The target was a GFA family protein from Sphingomonadales.

Target sequence: MTSHSIIPPIEGRCLCGAVHMRATPTARHLDACHCVMCRQWGGGPFLSFPAGTALDIDGAEHVVRYPSSAWAERGFCGRCGTHLFYYYKPEGTYACPVGFFADPGDMALTSEIFVDEQPAYYSFAESTVRKTAAQVMAQIAEDKGGPAP

Starting minibinder sequence: NAAKRRFKFARKMIRLYLKHGFITKDQAKELLKMVDEAEAAGDIYASQAFMEIMFKLFDIADENRKKQ

Modelled complex:
């Protein structure tokens, strides 16, 4: 039986209430991204879960999609600034900040990326799979059928 | 330092893509020029420059495959 592998949707709202979002995690694992852009955007590492290719958003007219790079958009509420998602264009997938959701369930931090950009003033206690920026790029190349170094 | 290691990795990947026929000699030359310019700039956004070059490499390789 594979029914217990179905992850139920979770929901939250932005600080002002203009945007309500439901997301279906594709895994119960959290990733932390330490890259400079994530830290500049949110004031710390981006702690998120994979949310697949579609989000269910009420109040979408308030959502601002900022093209933060050639490969990604970052979504936030245009009224209050609450962060909603990171959108990775090559795969058409969303990553959502776990803190947006009122009851995200049993999530575990298992992965950290861009660890070579992590500043010295913080660390997570969890034991995780850790990748540098180069290791992330090598994995992307491999996933696309290219040579890996 | 970390920026130096990332740009060294970018050069390695560009040369590897050229060697395996994923990009042309002219495309590799242009990408390596981008790496040289990004490294010389000493930009506080060096991580972003590295990522832009790597994704451009991937995009060029994807476009070349589509033309075949």
């Amino acid at each position: 039986m594979t029914s217990h592998s179905i992850i139920p949707p979770i929901e939250g709202r932005c600080l002002c209430g203009a945007v309500h979002m439901r997301a279906t995690p594709t895994a119960r694992h959290l990733d932390a991204c330490h890259c400079v852009m994530c830290r500049q955007w949110g004031g710390g590492p981006f702690l998120s879960f994979p949310a697949g290719t579609a989000l269910d958003i009420d109040g979408a007219e308030h959502v601002v999609r900022y093209p933060s790079s050639a490969w990604a958009e970052r979504g936030f509420c245009g009224r209050c600034g609450t962060h909603l998602f990171y959108y990775y264009k090559p795969e058409g997938t969303y990553a959502c900040p776990v803190g947006f959701f009122a009851d995200p369930g049993d999530m575990a931090l298992t992965s950290e990326i861009f660890v070579d950009e992590q500043p010295a003033y913080y660390s997570f206690a969890e034991s995780t799979v850790r990748k540098t920026a180069a290791q992330v790029m090598a994995q992307i190349a491999e996933d696309k059928g290219g040579p890996a170094p | 330092n970390a920026a130096k290691r990332r740009f060294k990795f970018a050069r390695k990947m560009i040369r590897l893509y050229l060697k395996h026929g994923f990009i042309t000699k002219d495309q590799a030359k242009e990408l390596l020029k981008m790496v040289d310019e990004a490294e010389a700039a000493g930009d506080i956004y060096a991580s972003q420059a590295f990522m832009e070059i790597m994704f451009k490499l991937f995009d060029i390789a994807d476009e070349n495959r589509k033309k075949q």

All structures and effects described here were predicted by computation, and none was measured in an experiment.

Swapping the binder's Phe50 to Leu rendered it neither more nor less potent in predicted binding. Phe50, in helix 3, lay against the target's Ala133 and Met137, and leucine reached the same residues. Elsewhere there were small shifts, including a new hydrogen bond from binder Tyr45 to target Gln40 and new packing of binder Ser47 against target Phe114. This nonpolar patch apparently did not require an aromatic ring. The starting design remained the template, the best design so far and the one on which the next variant was built.

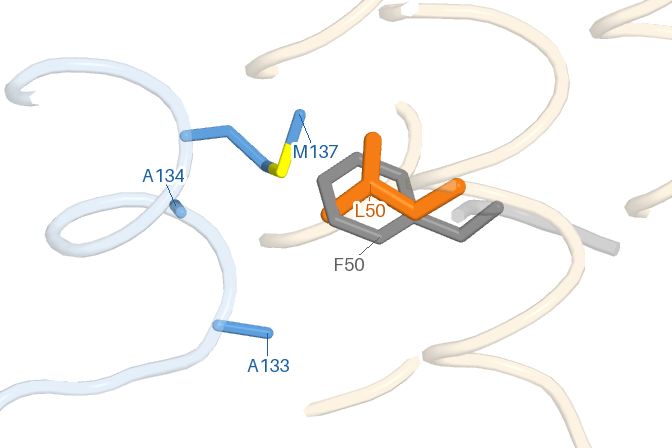
Phe50 to Leu beside the target's Ala133, Ala134 and Met137, with the old side chain in gray, the new one in orange and target residues in blue. Here and below, any dashes link polar atoms that lie close in one sampled model; the text follows the consensus of the predictions, so the two can differ.

Seemingly, the next variant, Asp62 to Thr, had the same predicted affinity as the template. Asp62, further along helix 3, formed a salt bridge with the target's Lys144, whereas the neutral threonine made no lasting contact. Salt bridges open to solvent often contribute little, since water solvates both charges well when they are apart, and that may have been the case here. Asp62 was retained.

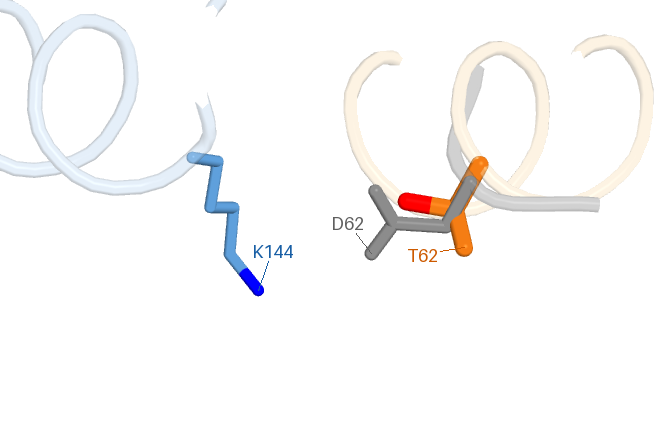
Asp62 to Thr, shown with the target's Lys144.

With Phe9 swapped to Leu, the binder was predicted to associate with the target less readily than the template did. From helix 1, the phenyl ring had spanned the target's Ala134, Met137, Ala138 and Pro149. Leucine kept Ala134 and Pro149 but fell short of the others, and binder Phe58 also lost touch with Met137. Hydrophobicity alone was evidently insufficient, and the breadth of the ring seemed to matter. The swap was dropped.

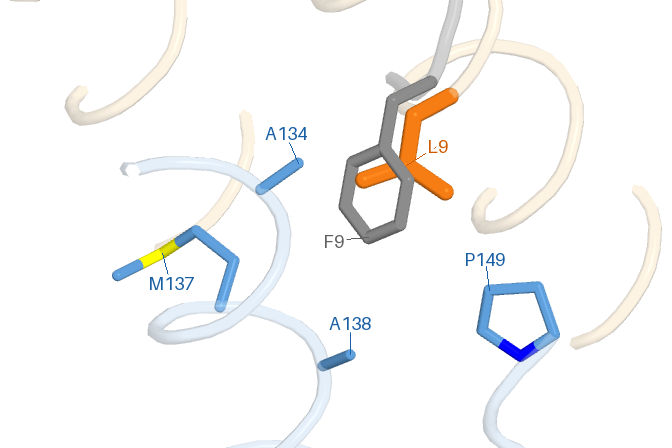
Phe9 to Leu among the target's Ala134, Met137, Ala138 and Pro149.

In the event of a Phe22 to Met swap, the modelling indicated, affinity would probably stay put. This loop residue of the binder rested on Gly146 and Pro147 near the target's C terminus, and methionine preserved both contacts. Glycine and proline present a shallow surface, which a flexible nonpolar chain could plausibly cover as well as a ring. The template was unchanged.

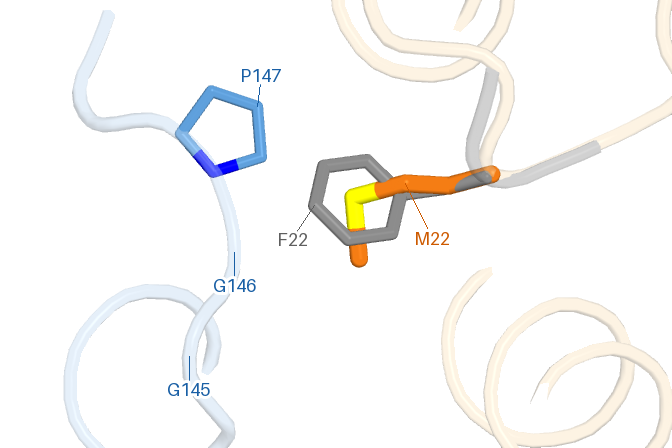
Phe22 to Met next to the target's Gly145, Gly146 and Pro147.

When Phe9 to Ile was applied to the binder, predicted binding went down. Of the surface that phenylalanine had covered, isoleucine touched only the target's Ala134, giving up Met137, Ala138 and Pro149. Isoleucine branches at the β carbon and holds its bulk close to the backbone. As with leucine, the likely shortcoming was an inability to bridge the target's helix and its C-terminal loop. Phe9 stayed.

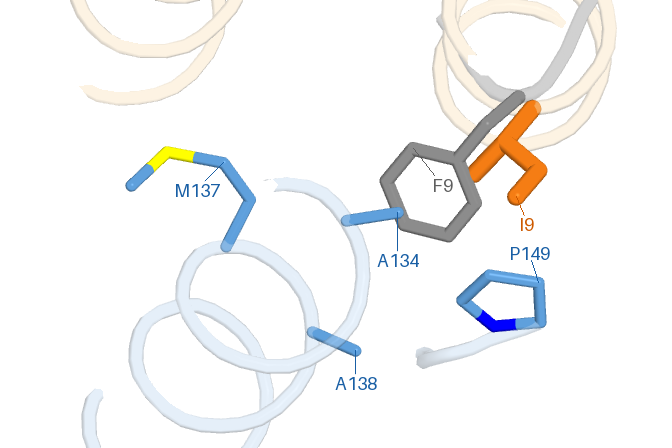
Phe9 to Ile, with the target's Ala134, Met137, Ala138 and Pro149.

Swapping Lys12 to Tyr left the binder about as potent as before in the predictions. Lys12, in helix 1, leaned on the target's Pro149, and tyrosine did the same. Aromatic rings often stack favorably on proline, but the methylene groups of lysine can also provide nonpolar contact, and here the ring found no additional partner. The swap was not carried forward.

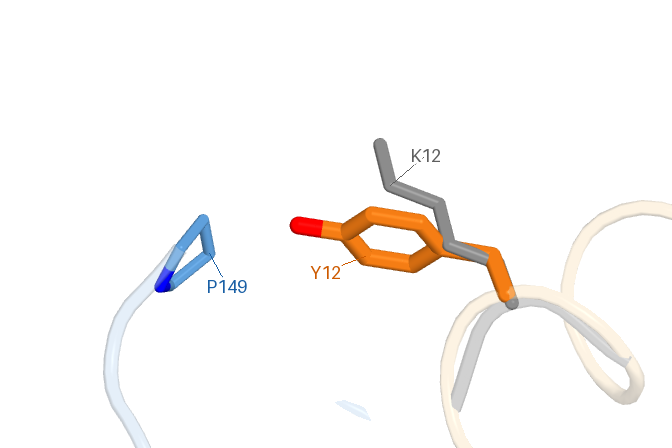
Lys12 to Tyr beside the target's Pro149.

The Arg6 to Gln variant appeared to have a higher computed affinity than the template. Arg6, early in helix 1, had formed salt bridges with the target's Asp116 and Glu117 while packing against Ala133. Glutamine hydrogen-bonded to the same acidic residues and kept the Ala133 contact. Charge complementarity would have argued for arginine, but a shorter, neutral side chain has less flexibility to lose and is cheaper to strip of water. Those savings may have outweighed the lost ionic attraction, although the contacts alone did not establish the cause. This variant became the template.

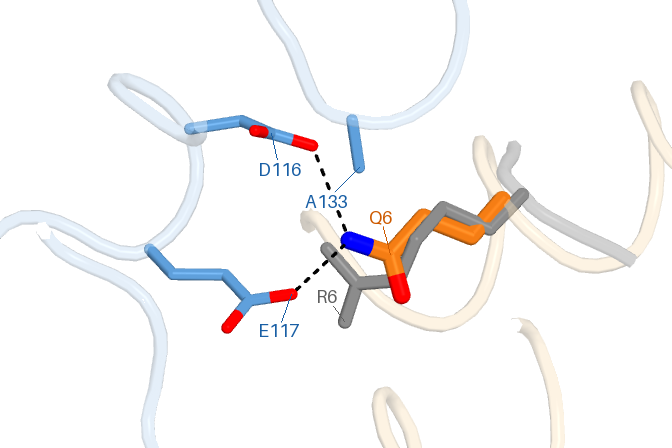
Arg6 to Gln with the target's Asp116, Glu117 and Ala133.

Carrying Met51 to Val, the binder was expected to associate with the target as readily as the new template. Met51, in helix 3, sat among the target's Trp71, Phe114 and Met137, and the smaller valine still touched each of them. Its neighbors in the binder adjusted: Phe50 picked up target Ala134, and Phe55 exchanged target Met137 for Pro90. The site seemed able to accommodate nonpolar side chains of different lengths through local repacking. Met51 was kept.

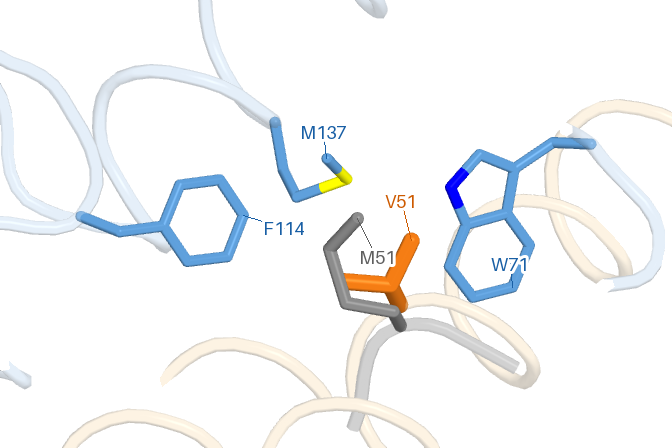
The Met51 to Val swap amid the target's Trp71, Phe114 and Met137.

In the case of His20 to Glu, predicted affinity held steady. His20, at the end of helix 1, touched the target's Pro147, as did the glutamate that replaced it. Proline offers no charged or hydrogen-bonding side chain to a partner, so the contact was probably a modest one that depended little on the chemistry at this position. The template stayed as it was.

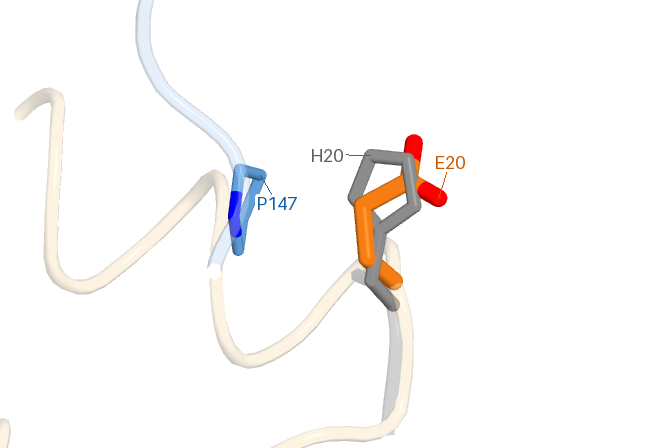
His20 to Glu near the target's Pro147.

Once Phe9 to Gly was applied, binding fell in the model. In the current template, Phe9 covered the target's Ala134, Ala138 and Pro149, and glycine held none of them. Other helix 1 residues found new partners, with Met13 reaching target Ala138 and Ala141 and Tyr17 reaching Ala141, but this did not compensate. Glycine also tends to destabilize helices. However, leucine and isoleucine had fared poorly too, so the simplest shared explanation was the missing ring. The variant was set aside.

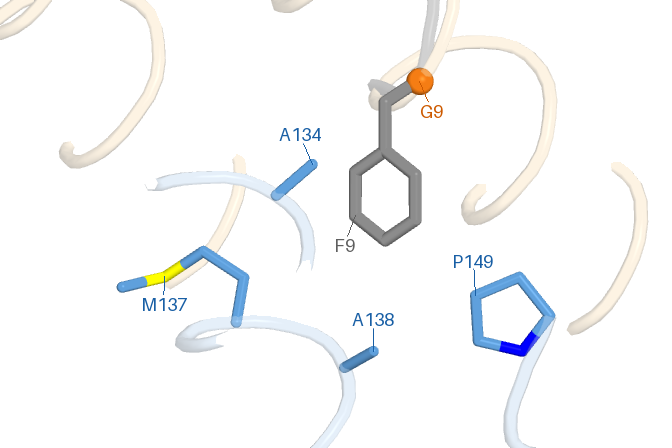
Phe9 to Gly opposite the target's Ala134, Met137, Ala138 and Pro149.

Phe22 to Met, now made on the Gln6 template, again rendered the binder no more and no less potent by prediction. Here the loop phenylalanine touched only the target's Pro147. Methionine added Gly146, while binder Tyr45 lost its contact with target Val36. The same outcome on both backgrounds supported the view that either nonpolar side chain could serve at this position. Phe22 remained.

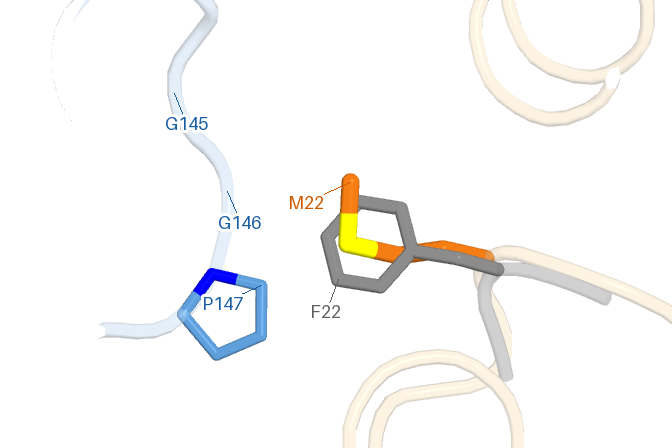
Phe22 to Met on the Gln6 template, alongside the target's Gly145, Gly146 and Pro147.

By all appearances, the Ser47 to Lys variant had a lower predicted affinity than the template. Ser47, near the start of helix 3, was hydrogen-bonded to the target's Glu117. Lysine might have been expected to pair with that carboxylate, but it lay against target Val36 instead, and binder Tyr45 lost its own contact with Val36. The short hydroxyl side chain was presumably at the right distance for Glu117, whereas the long lysine sacrificed the bond and may have displaced a neighbor. Ser47 was retained.

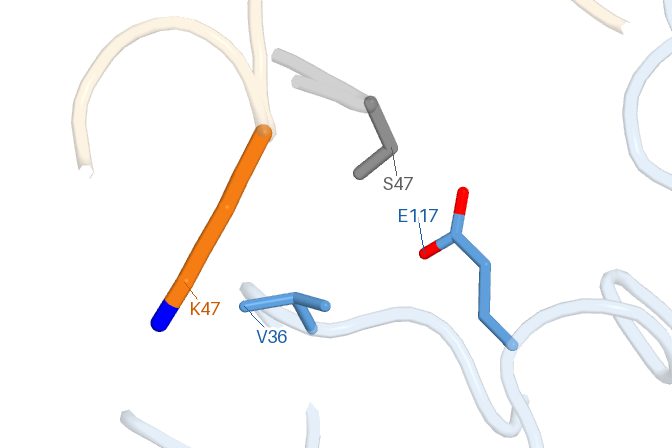
Ser47 to Lys, drawn with the target's Val36 and Glu117.

The binder bearing Glu52 to Phe was computed to associate with the target more readily than the template. Glu52, in helix 3, had packed against the target's Trp71, yet the new phenyl ring only grazed it, so aromatic stacking was an unlikely explanation. The added contacts arose elsewhere: binder Tyr45 packed against target Met37 and hydrogen-bonded to Gln40, and binder Ser47 met target Phe114. Removing a carboxylate from beside a nonpolar surface may have let this end of the helix settle better. That reading was tentative, because the Gln40 and Phe114 contacts had also appeared with Phe50 to Leu and brought no benefit there. The variant, carrying both Gln6 and Phe52, became the template.

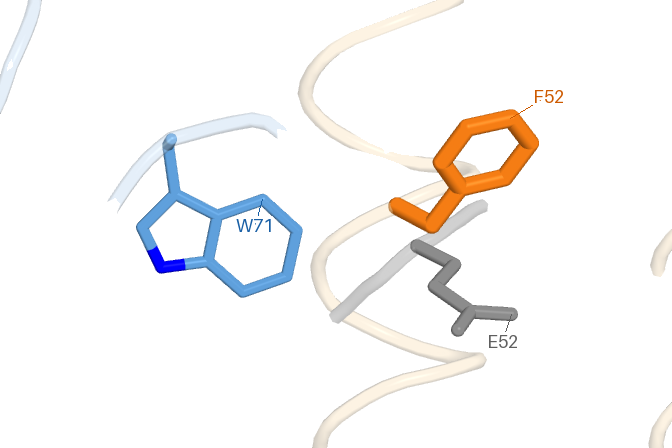
Glu52 to Phe beside the target's Trp71.

In the event of Phe58 to Trp, the predictions suggested, affinity would probably decrease. Phe58, in helix 3, lay along the target's Met137, Ile140, Ala141 and Lys144, and tryptophan touched the same set. Binder Gln48 gained a contact with target Trp71, but binder Phe55, a turn away from the swap, lost both Met137 and Ile140. The larger indole may have crowded its neighbor off the target helix without gaining new partners of its own. The swap was discarded.

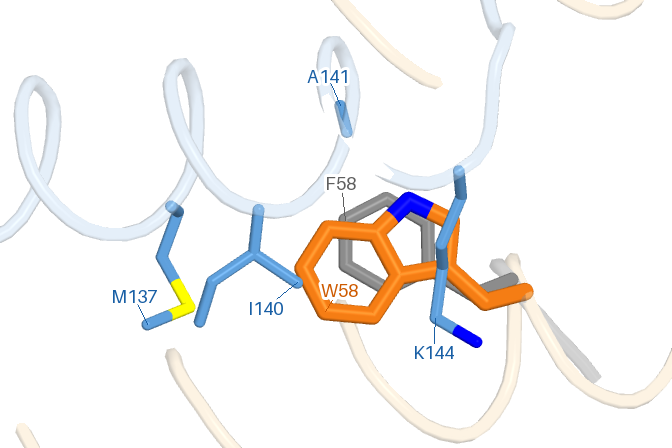
Phe58 to Trp along the target's Met137, Ile140, Ala141 and Lys144.

When Met54 to Phe was introduced, predicted binding stayed flat. Both side chains packed from helix 3 against the target's Met137, although binder Phe55 lost its contact with target Ile140 in the variant. Methionine and phenylalanine are both good nonpolar partners for a thioether side chain, and any benefit from the ring may have been offset by the disturbance next door. Met54 stayed in the template.

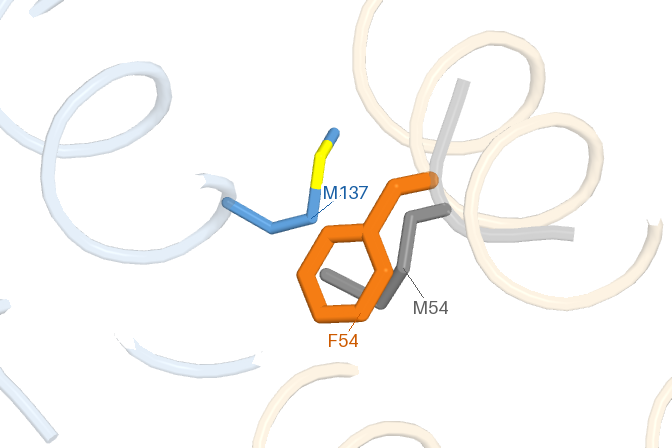
Met54 to Phe against the target's Met137.

Swapping Leu16 to Ile made the binder neither stronger nor weaker in modelled binding. Leu16, in helix 1, touched the target's Pro147. Isoleucine touched Pro149 as well, and binder Phe22 regained target Gly146. These extra contacts with the target's C-terminal loop were perhaps too superficial to matter, and the site seemed indifferent to the choice of isomer. The swap was not adopted.

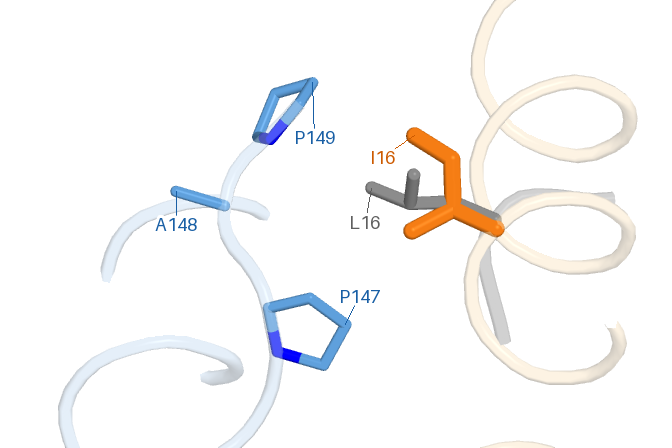
Leu16 to Ile with the target's Pro147, Ala148 and Pro149.

Seemingly, the Phe58 to Ile variant matched the template in predicted affinity. Isoleucine kept the target's Ile140, Ala141 and Lys144 but no longer reached Met137, and the salt bridge from binder Asp62 to Lys144 disappeared. Meanwhile, binder Phe22 gained target Gly146 and binder Gln48 gained target Trp71. Read alongside the tryptophan variant, this suggested that position 58 tolerated a smaller nonpolar side chain better than a larger one. It also agreed with the earlier sign that the salt bridge was dispensable. Phe58 was kept.

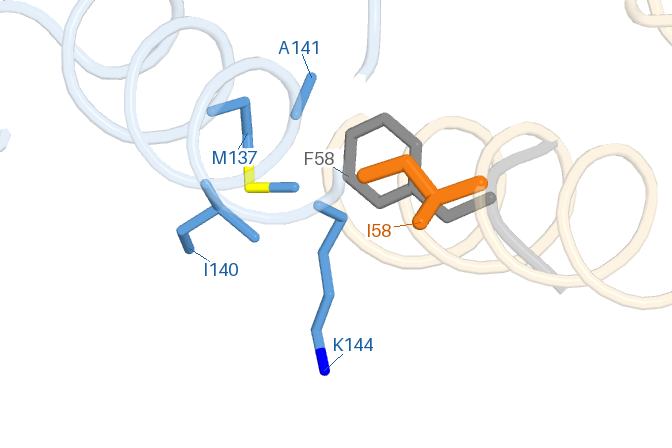
Phe58 to Ile, shown with the target's Met137, Ile140, Ala141 and Lys144.

The best design overall carried Arg6 to Gln and Glu52 to Phe. It was predicted to bind far better than the starting design, and its interface was modelled with confidence.

Final sequence: NAAKRQFKFARKMIRLYLKHGFITKDQAKELLKMVDEAEAAGDIYASQAFMFIMFKLFDIADENRKKQ

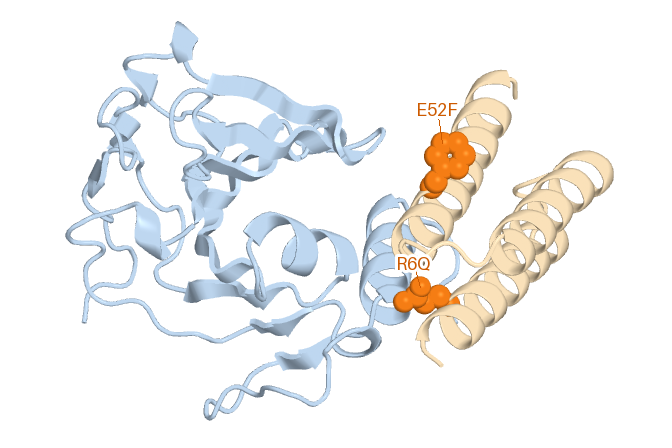
The whole final complex, with the target in pale blue, the binder in pale orange and the side chains that differ from the start as orange spheres.

For this target, the predictions favored a largely nonpolar face on binder helices 1 and 3, covering the target's helix from Ala133 to Lys144, the nearby Trp71 and Phe114, and the C-terminal prolines. Phenylalanine at binder position 9 was preferred over every replacement tried, apparently for its reach from Ala134 and Ala138 across to Pro149. Binder positions 50, 51, 54, 55 and 58 formed the cluster around the target's Met137. Position 50 accepted Phe or Leu, 51 Met or Val, 54 Met or Phe, and 58 Phe or Ile, while Phe55 was never varied. Positions 12, 16, 20 and 22, facing the prolines, tolerated the swaps tried, as did position 62.

Opposite the target's acidic Asp116 and Glu117, the predictions favored neutral hydrogen-bonding side chains, namely Gln at binder position 6 and Ser at 47. At position 52, near the target's Trp71, they favored Phe over Glu, possibly through an indirect effect. They argued against a smaller side chain at position 9, an indole at 58, and Arg at 6 or Lys at 47, however well those positive charges might seem to match the target's acids.